# Fitting an antibody Fv to a charged helical face of adenylyl-sulfate kinase

This site on adenylyl-sulfate kinase, from a Cytophagales bacterium, mixes acidic side chains with arginines and tryptophans on a largely helical surface. A binder has to accommodate both signs of charge and the nonpolar patches between them, while paying for the water it strips from polar groups. All structures here are computed, and each gain or loss in binding is a prediction rather than a measurement.

Target: MILWIAGQSKSGKTTLAKEFIKRIPDAVHLDGDRMRDTINKDLGLSQSDREENCWRIARLASELESQGKDVIVSVIAPYRELRWDIKRTIDCNFIILQGGMEHPDYPFEYDECACHSSSRNCAN

Starting Fv: VH: QVQLQQSGAELMKPGASVKISCKATGYTFNNYPIEWVKQRPGHGLEWIGEIKMKSGSTNYNEKFKGKATFTADTSSNTAYMQLSSLTSEDSAVYYCARTHLFNGKPVMYWGQGTSVTVSS VL: DIKMTQSPSSMYASLGERVTITCKASQDIRNRVSWFQQKPGKSPKTLIYRTSNLQDGVPSRFSGSGSGQDYSLTISSLEYEDMGIYYCLQDMSYPFTFGSGTKLEIK

In silico complex, binder last:
């Protein structure tokens, strides 16, 4: 299972991820800030770099799940189309947190549903 | 490099069931979708639904719910579609297609098609 | 369901001619359209994905464009091998829906 916690900076993504890890202690936590400090140090803050950051993390999550891991992702993922494409590419569930600090260069695109672009029936 | 091999043509009687196979060779480990498509002469292409090979997750066109059932066997890298309660309207060529999602952008690779003929 | 209205349903064109085939979606599909070619007795072949991306191995005379509800496939200079039936497909929402097809013949 892959669970992706998305939302603006300081919306509580990492805090919520840590609560899930208490209940699923063997889960792998992929945190956006930690990924940018490590394997994604080459990426900046442009839209293309933010998309690439998310895609690298999505592909890593998919690989870990294929090896039997539960994966919890805490990454902003601000673009609605990006989240829809990710959900179609990897079978993950999004939780979209409200609030936090909006950044003017990449404002968070909220959706009343976090459904994959291939489904208009947004119950999650 | 990616090839989809479908099972052979089927001649069926009304009310029977048929199971069509779609075996993928090449890349096998991602949760890629297999699409199923119907083509009747003069009716173009019609999307039946999809199955994600790793999870077994399905999405059906409502028109085909109760008619088509998808399954997958990851060990043989083979998807299946069963058509039930066959009628003459089910006579068609059925395609499977593998969708390669490159950063969410779908590219479809099609099988050779399976002809199903329903006769009285 | 998103309806894809494809036109024309058939056409005749001469070698070297510019050919344009259109699909109109019943709602905004945010560039989520693919184009396929089907030759007689063959399975469909992908030409264009996500509006304008050319599939590897497809000749550069093929191009796609559009936005919102309106999309087109263009063949800049028609060749004999381009005869067949062309389809668009939307993947914006389930169920995925095809256009009704365009039969392209050389006169």
């Amino acid at each position: 299972m892959i669970l992706w916690i998305a939302g603006q900076s300081k919306s509580g993504k990492t805090t919520l991820a840590k609560e899930f890890i208490k209940r699923i202690p063997d889960a792998v936590h992929l945190d956006g800030d930690r990924m940018r400090d490590t394997i994604n140090k080459d990426l900046g803050l442009s839209q293309s770099d933010r998309e690439e950051n998310c895609w690298r993390i999505a592909r890593l999550a998919s690989e870990l799940e294929s090896q039997g891991k539960d994966v919890i992702v805490s990454v902003i993922a601000p673009y609605r189309e990006l989240r829809w494409d990710i959900k179609r590419t990897i079978d993950c569930n999004f939780i979209i947190l409200q609030g936090g600090m909006e950044h003017p260069d990449y404002p968070f695109e909220y959706d009343e549903c976090a459904c994959h672009s291939s489904s208009r029936n947004c119950a999650n | 490099q990616v090839q989809l091999q479908q099972s052979g043509a089927e001649l069926m009687k009304p009310g029977a069931s048929v199971k069509i196979s779609c075996k993928a060779t090449g890349y096998t480990f991602n949760n890629y979708p297999i699409e199923w498509v119907k083509q009747r002469p003069g009716h173009g292409l019609e999307w039946i639904g999809e199955i994600k090979m790793k999870s077994g997750s399905t999405n059906y066109n409502e028109k085909f719910k109760g008619k088509a059932t998808f399954t997958a066997d990851t060990s043989s890298n083979t998807a299946y579609m069963q058509l039930s309660s066959l009628t003459s309207e089910d006579s068609a060529v059925y395609y499977c297609a593998r969708t390669h999602l490159f950063n969410g952008k779908p590219v479809m690779y099609w099988g050779q098609g399976t002809s199903v003929t329903v006769s009285s | 369901d998103i309806k894809m209205t494809q036109s024309p349903s058939s056409m005749y064109a001469s070698l070297g001619e510019r050919v344009t085939i259109t699909c109109k979606a019943s709602q905004d599909i945010r560039n989520r359209v693919s184009w396929f070619q089907q030759k007689p007795g063959k399975s469909p072949k992908t030409l264009i994905y996500r509006t304008s991306n050319l599939q590897d191995g497809v000749p550069s005379r093929f191009s796609g464009s559009g936005s919102g509800q309106d999309y087109s496939l263009t063949i800049s200079s028609l060749e004999y091998e381009d005869m067949g039936i062309y389809y668009c497909l939307q993947d914006m929402s389930y169920p995925f829906t095809f256009g009704s097809g365009t039969k392209l013949e050389i006169k």

Binder residues carry H: for the heavy chain or L: for the light chain, numbered sequentially along each, and target residues have no prefix. At the start, H:Glu35 and H:Glu50 pair with Arg88, while L:Arg30, L:Arg32 and L:Arg50 face the acidic patch at Glu81 and Asp85.

## Step 1

Lysine goes in place of H:Leu101, threonine in place of L:Arg32 and tryptophan in place of L:Asp91. The variant ranks far worse than the start. The leucine packed against Thr89, and the arginine paired with Glu81 and Asp85. No reliable pose emerges, so the loss of those contacts is only a plausible cause.

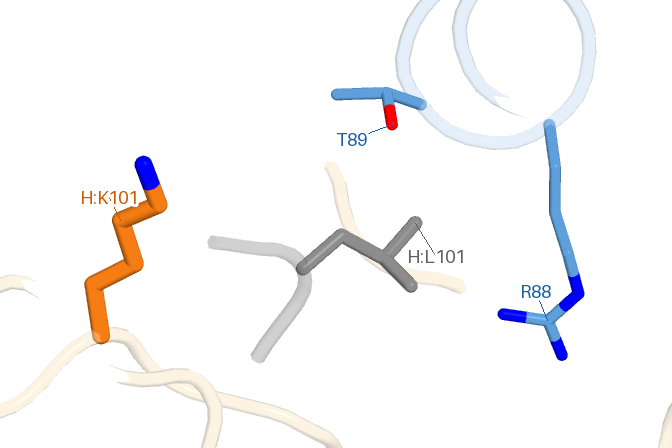
Lysine in place of H:Leu101 near Arg88 and Thr89, overlaid on the earlier pose, with the old side chain gray, the new one orange and target residues blue. Throughout, dashed lines are the polar contacts of just the one model drawn; the text goes by what most predictions agree on, which may be fewer bonds.

## Step 2

With arginine in place of H:Ser55, tyrosine in place of H:Ser57 and leucine in place of L:Tyr94, computed binding goes down. H:Ser55 hydrogen-bonded to Asp91, which H:Ser57 grazed. Larger side chains may crowd that spot, but the new arrangement is uncertain.

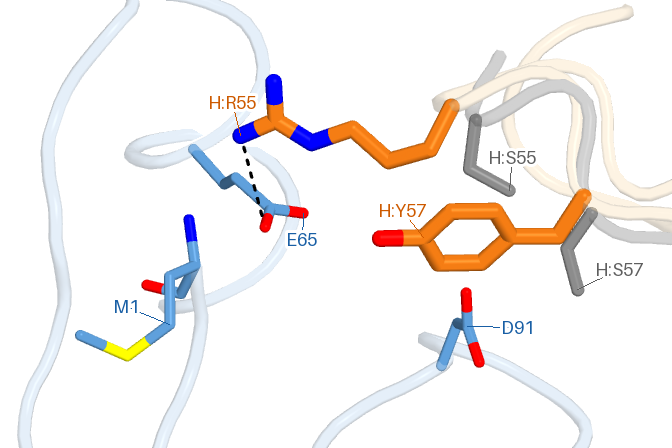
Arginine in place of H:Ser55 and tyrosine in place of H:Ser57, with Met1, Glu65 and Asp91.

## Step 3

Methionine in place of L:Arg30, leucine in place of L:Arg50 and alanine in place of L:Phe96 are expected to reduce affinity sharply. The variant cannot be placed with confidence. It gives up the charges that paired with Glu81 and Asp85 and the ring that lay against Arg88, any of which could matter.

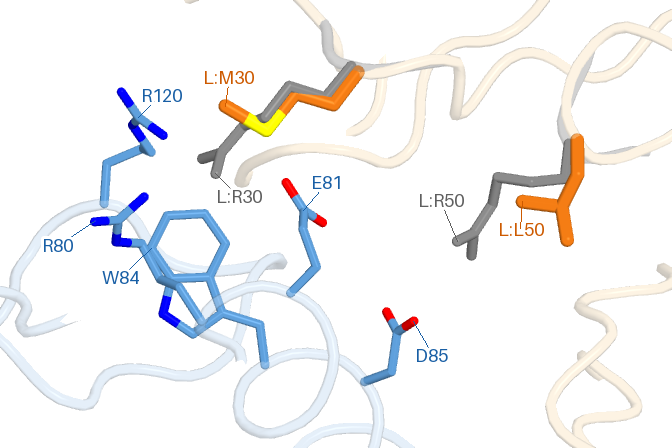
Methionine in place of L:Arg30 and leucine in place of L:Arg50, overlaid on the earlier pose, with Arg80, Glu81 and Asp85.

## Step 4

This step puts asparagine in place of H:Glu35 and histidine in place of both H:Lys54 and L:Arg32. It ranks worse. The old residues formed salt bridges to Arg88, Glu65 and the acidic patch, respectively. An amide and mostly neutral histidines are probably poor substitutes, though there is no dependable pose to check.

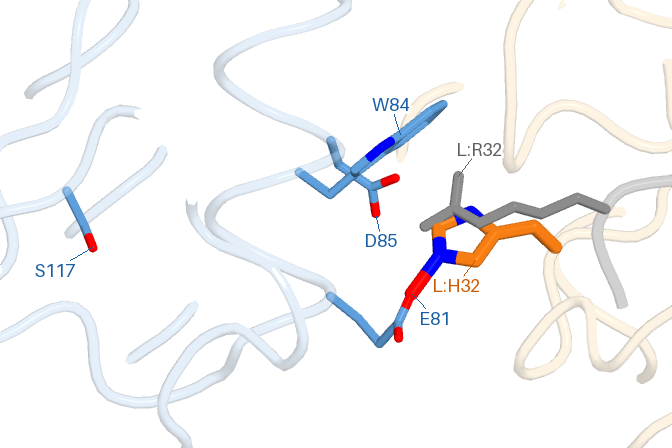
Histidine in place of L:Arg32, with Glu81, Trp84 and Asp85.

## Step 5

Threonine in place of H:Asn103, glutamine in place of L:Arg30 and glycine in place of L:Asp91 are expected to hurt. Of the old residues, only L:Arg30 made firm contact. Glutamine removes its possible repulsion with Arg80 but also its salt bridge to Glu81, perhaps a poor trade. The new geometry is unresolved.

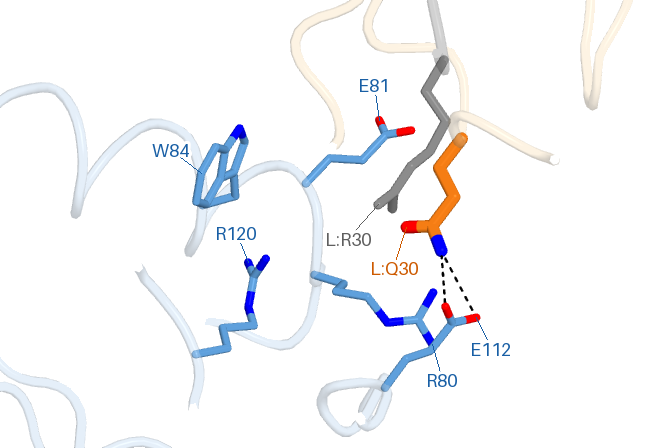
Glutamine in place of L:Arg30, with Arg80, Glu81 and Glu112.

## Step 6

With proline in place of H:Glu50, leucine in place of H:Thr99 and phenylalanine in place of L:Tyr94, computed binding is about level. The pose shifts and the H:Glu50 salt bridge to Arg88 disappears, while H:Leu99 settles against Arg88 and L:Phe94 against Trp84. New packing may offset the lost charge pair. The starting design remains the running best.

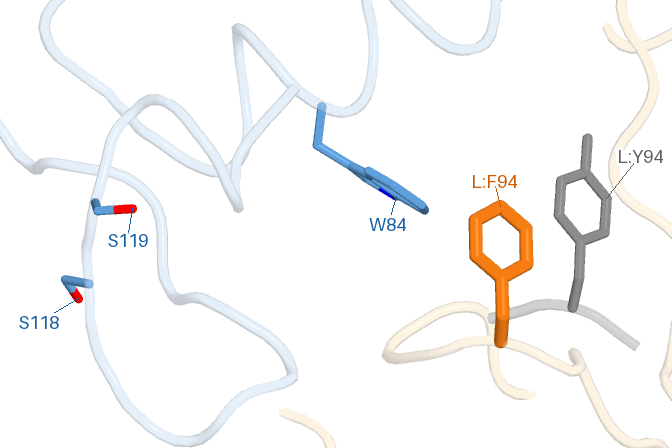
Phenylalanine in place of L:Tyr94, with Trp84, Ser118 and Ser119.

## Step 7

The changes are serine in place of H:Asn103 and phenylalanine in place of both L:Met92 and L:Tyr94. This design ranks better and becomes the running best.

The old residues only brushed the target. Now L:Phe92 rests against Arg120 and hydrogen-bonds to it through its backbone, and L:Phe94 lies against Trp84 and Asn121. H:Ser103 has no stable contact, but the neighbouring H:Phe102 backbone gains a hydrogen bond to Arg59. Aromatic packing plausibly contributes, although no change is tested alone.

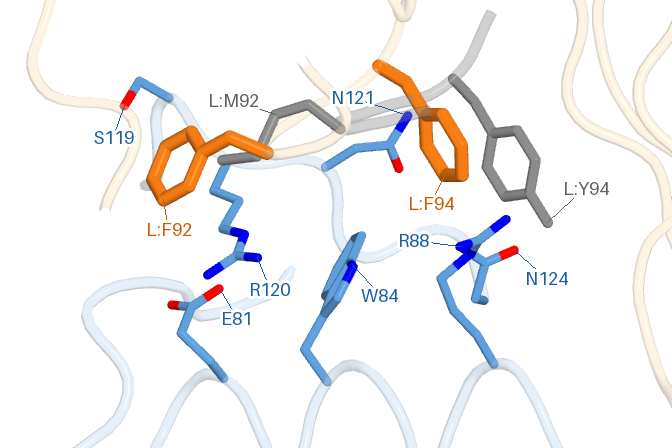
Phenylalanine in place of L:Met92 and L:Tyr94, with Trp84, Arg120 and Asn121.

## Step 8

Phenylalanine in place of L:Arg30, tyrosine in place of L:Arg32 and leucine in place of L:Phe96 send computed binding far down. The arginines between them paired with Glu81, Asp85 and Glu112, and L:Phe96 packed against Arg88. No trustworthy pose results, but neutral rings probably cannot replace cations facing these carboxylates.

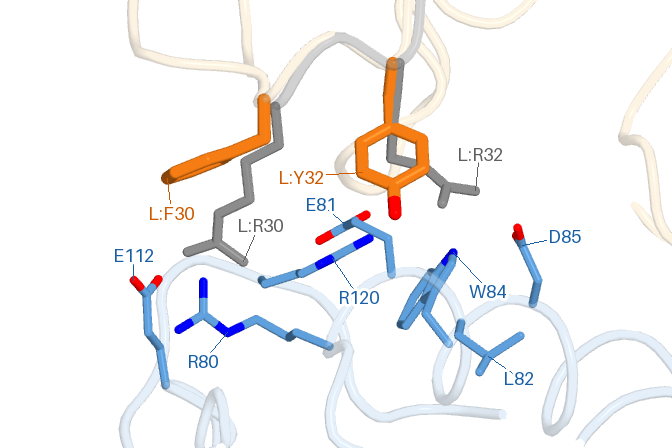
Phenylalanine in place of L:Arg30 and tyrosine in place of L:Arg32, overlaid on the earlier pose, with Glu81, Asp85 and Glu112.

## Step 9

Leucine in place of H:Pro33 and asparagine in place of H:Lys52 are expected to enhance affinity, and both are carried forward.

Leucine packs against Arg88, which the proline only skimmed in the previous running best. The lysine hydrogen-bonded to the Lys87 backbone, whereas the shorter asparagine bonds to the backbone of Arg88 and Thr89, a role that suits an amide. H:Asn31 and H:Lys54 also gain hydrogen bonds to Ser62, while H:Leu101 leaves Thr89 and L:Arg30 leaves Glu112. A closer heavy-chain fit may explain the gain.

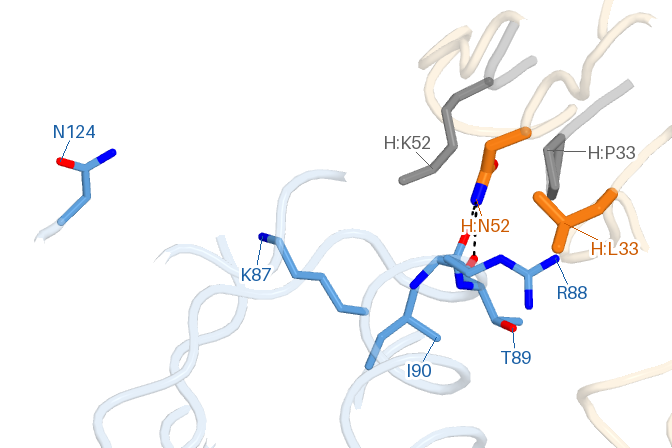
Leucine in place of H:Pro33 and asparagine in place of H:Lys52, with Lys87, Arg88 and Thr89.

## Step 10

Asparagine in place of H:Lys54, tyrosine in place of H:Ser57 and lysine in place of L:Arg50 give a design that ranks worse. H:Asn54 loses the links to Ser62 and Glu65, and H:Tyr57 the hydrogen bond to Asp91. L:Lys50 keeps a positive charge yet leaves Asp85 and merely grazes Glu51. The combined loss of polar contacts is the likely cost.

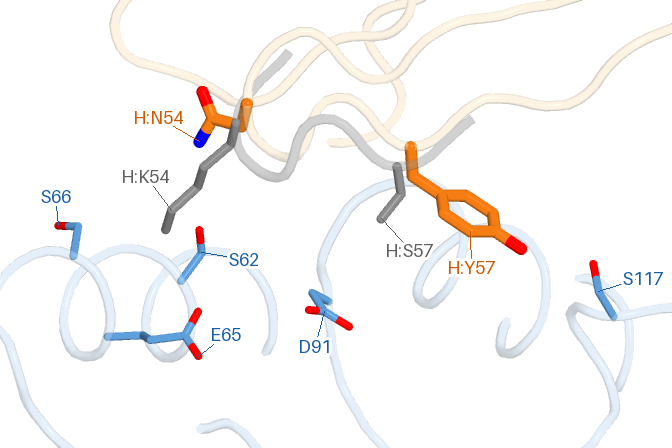
Asparagine in place of H:Lys54 and tyrosine in place of H:Ser57, with Ser62, Glu65 and Asp91.

## Step 11

Valine goes in place of both H:Leu101 and L:Ser93, and serine in place of L:Arg50. The design ranks about the same and is not kept. H:Val101 barely reaches the target where leucine packed against Trp55 and Asp85, and L:Val93 stays marginal. The L:Arg50 salt bridge to Asp85 vanishes, which suggests it is dispensable here, perhaps because L:Arg32 still serves that carboxylate.

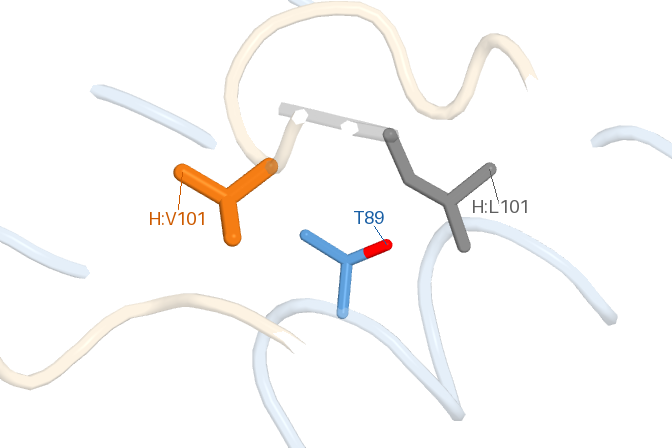
Valine in place of H:Leu101 beside Thr89, with the old binder overlaid on the new pose.

## Step 12

Arginine in place of H:Glu35, glycine in place of H:Asn52 and asparagine in place of H:Gly104 are expected to hurt. Arg88 now faces a positive charge where it had a salt-bridge partner, and glycine has no side chain to bond to the target backbone. H:Asn104 gains a hydrogen bond to Glu51, apparently too little to compensate.

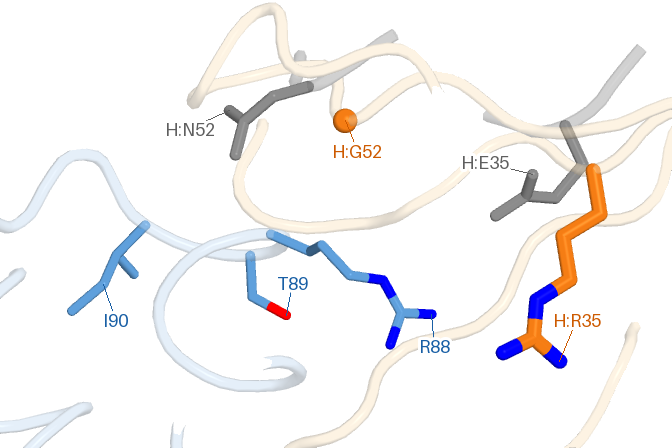
Arginine in place of H:Glu35 and glycine in place of H:Asn52, with Arg88, Thr89 and Ile90.

## Step 13

With arginine in place of H:Asn31, tyrosine in place of L:Arg32 and threonine in place of L:Ser93, computed binding goes down steeply. H:Arg31 keeps a hydrogen bond to Ser62 and adds links to Ser66 and Glu63. However, L:Tyr32 only packs against Glu81, and Asp85 loses its pairing with L:Arg50 as well as L:Arg32. Leaving that carboxylate unpartnered may outweigh the additions.

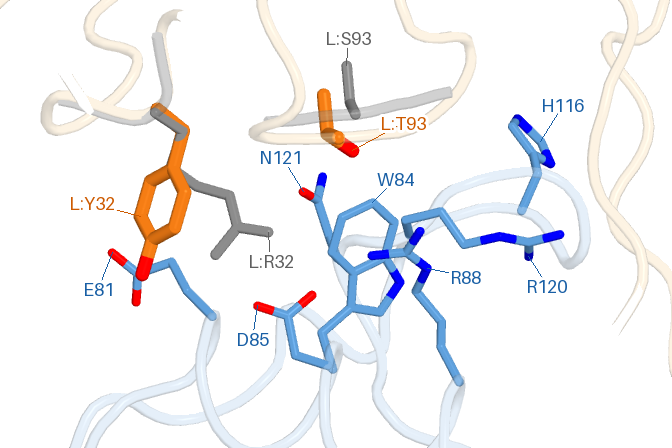
Tyrosine in place of L:Arg32 and threonine in place of L:Ser93, with Glu81, Trp84 and Asp85.

## Step 14

Next come leucine in place of H:Phe102, tryptophan in place of L:Phe92 and glutamate in place of L:Phe94. The variant ranks far worse. H:Phe102 lay among Trp55, Ala58, Arg59, Thr89 and Ile90, while the light-chain rings covered Glu81 and Trp84. Leucine may underfill its niche and glutamate may suit Trp84 poorly, but without a credible pose these remain guesses.

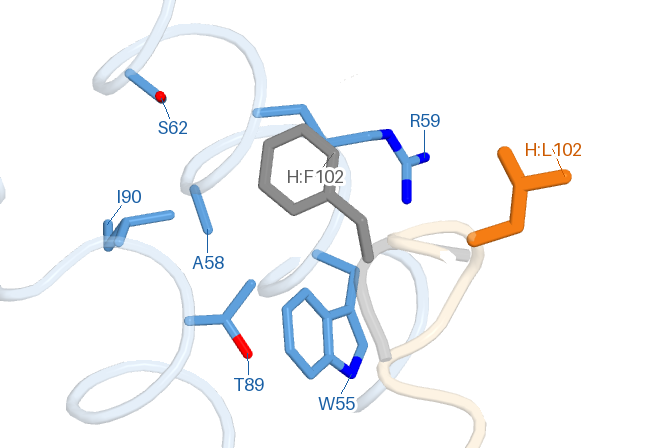
Leucine in place of H:Phe102, with Trp55, Ala58, Arg59, Thr89 and Ile90.

## Step 15

Methionine in place of H:Ser103 and tyrosine in place of L:Arg32 are expected to reduce affinity. Methionine, like serine, scarcely touches Arg59. Tyrosine packs against Glu81 and Arg120, and L:Asp91 gains a salt bridge to Arg120. Against that, the L:Arg32 bridge to Asp85 is gone and H:Leu101 and H:Phe102 lose some packing, which probably costs more.

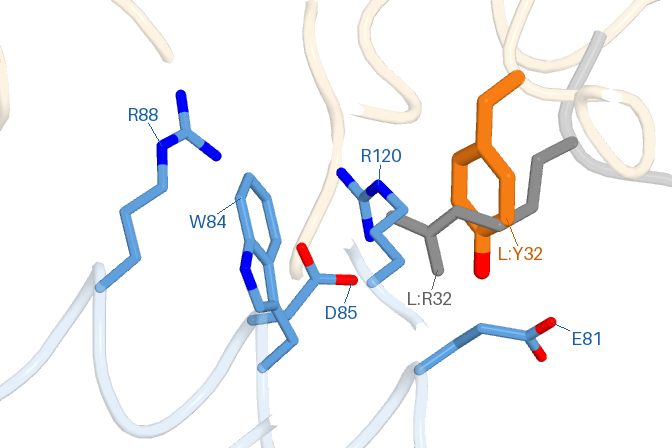
Tyrosine in place of L:Arg32, with Glu81, Asp85 and Arg120.

## Step 16

With histidine in place of H:Phe29 and asparagine in place of both H:Thr99 and L:Gln55, computed binding goes up by a large margin. This becomes the running best.

Direct contacts do not explain the result: H:Asn99 just brushes Arg88, and the other positions make no lasting contact before or after. Elsewhere, H:Leu101 regains Thr89, H:Phe102 trades Trp55 for Ser62, and the H:Ser103 backbone bonds to Arg59, while H:Ser57 releases Asp91. The changes may act indirectly by reseating the third heavy-chain loop.

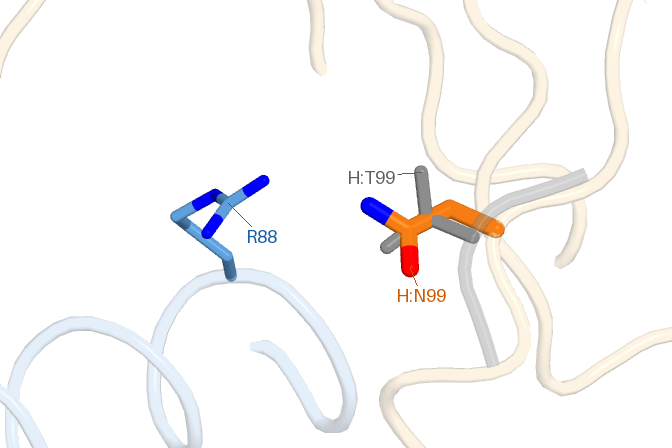
Asparagine in place of H:Thr99, with Arg88.

## Step 17

Serine in place of H:Gly104, proline in place of L:Arg50 and leucine in place of L:Phe92 yield a variant that ranks worse. Leucine keeps Glu81 but loses His116, and proline cannot pair with Asp85. H:Ser104 makes only glancing contacts, and its loop gives up those gained in step 16. Since step 11 tolerates losing L:Arg50, the loop contacts, His116 or proline's backbone constraint seem likelier causes than the missing charge.

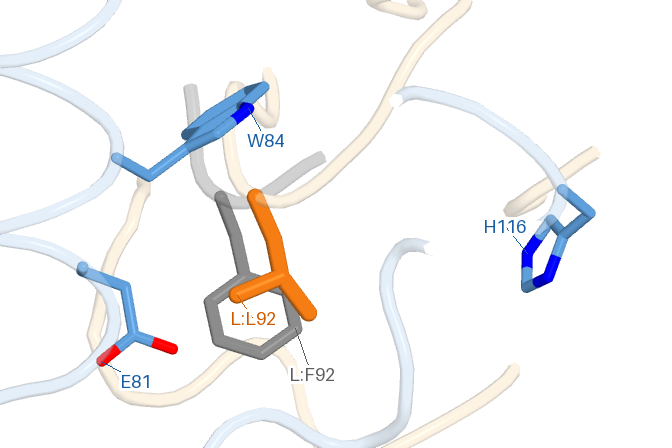
Leucine in place of L:Phe92, with Glu81, Trp84 and His116.

## What the target wants from a binder

The overall best is the design from step 16, which carries the changes of steps 7, 9 and 16. It ranks far better than the start, and its interface is predicted with confidence.

Final Fv: VH: QVQLQQSGAELMKPGASVKISCKATGYTHNNYLIEWVKQRPGHGLEWIGEINMKSGSTNYNEKFKGKATFTADTSSNTAYMQLSSLTSEDSAVYYCARNHLFSGKPVMYWGQGTSVTVSS VL: DIKMTQSPSSMYASLGERVTITCKASQDIRNRVSWFQQKPGKSPKTLIYRTSNLNDGVPSRFSGSGSGQDYSLTISSLEYEDMGIYYCLQDFSFPFTFGSGTKLEIK

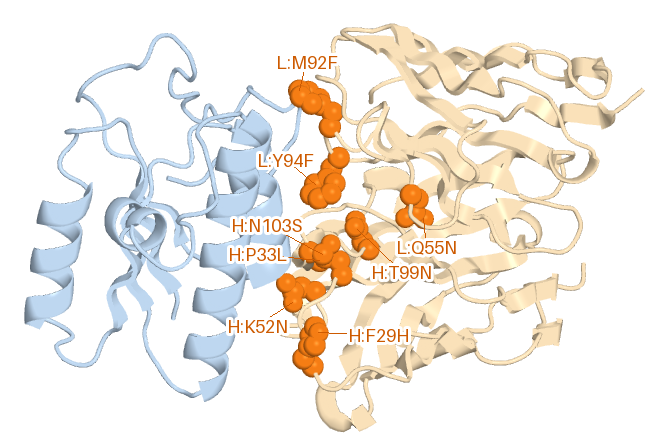
The whole final complex, with the target pale blue, the binder pale orange and side chains that differ from the start as orange spheres.

The predictions favor surrounding Arg88 with carboxylates, at H:Glu35 and H:Glu50, and nonpolar side chains, at H:Leu33 and L:Phe96. A short amide at H:Asn52 meets the nearby target backbone, and H:Asn31 and H:Lys54 supply hydrogen bonds to Ser62. Opposite Glu81 and Asp85 they favor arginine: every variant lacking L:Arg30 or L:Arg32 ranks worse. They also favor aromatic rings, with H:Phe102 between Arg59 and Ile90, L:Phe92 against Glu81 and His116, and L:Phe94 against Trp84.

The predictions disfavor replacing H:Glu35 with a cation, neutralizing L:Arg30 or L:Arg32, putting tyrosine in place of H:Ser57, and shrinking the interface phenylalanines. H:Glu50 and L:Arg50 appear more negotiable, and residues with little direct contact may matter by shaping the loops. Because every step combines changes, these preferences are inferences from groups of changes rather than isolated effects.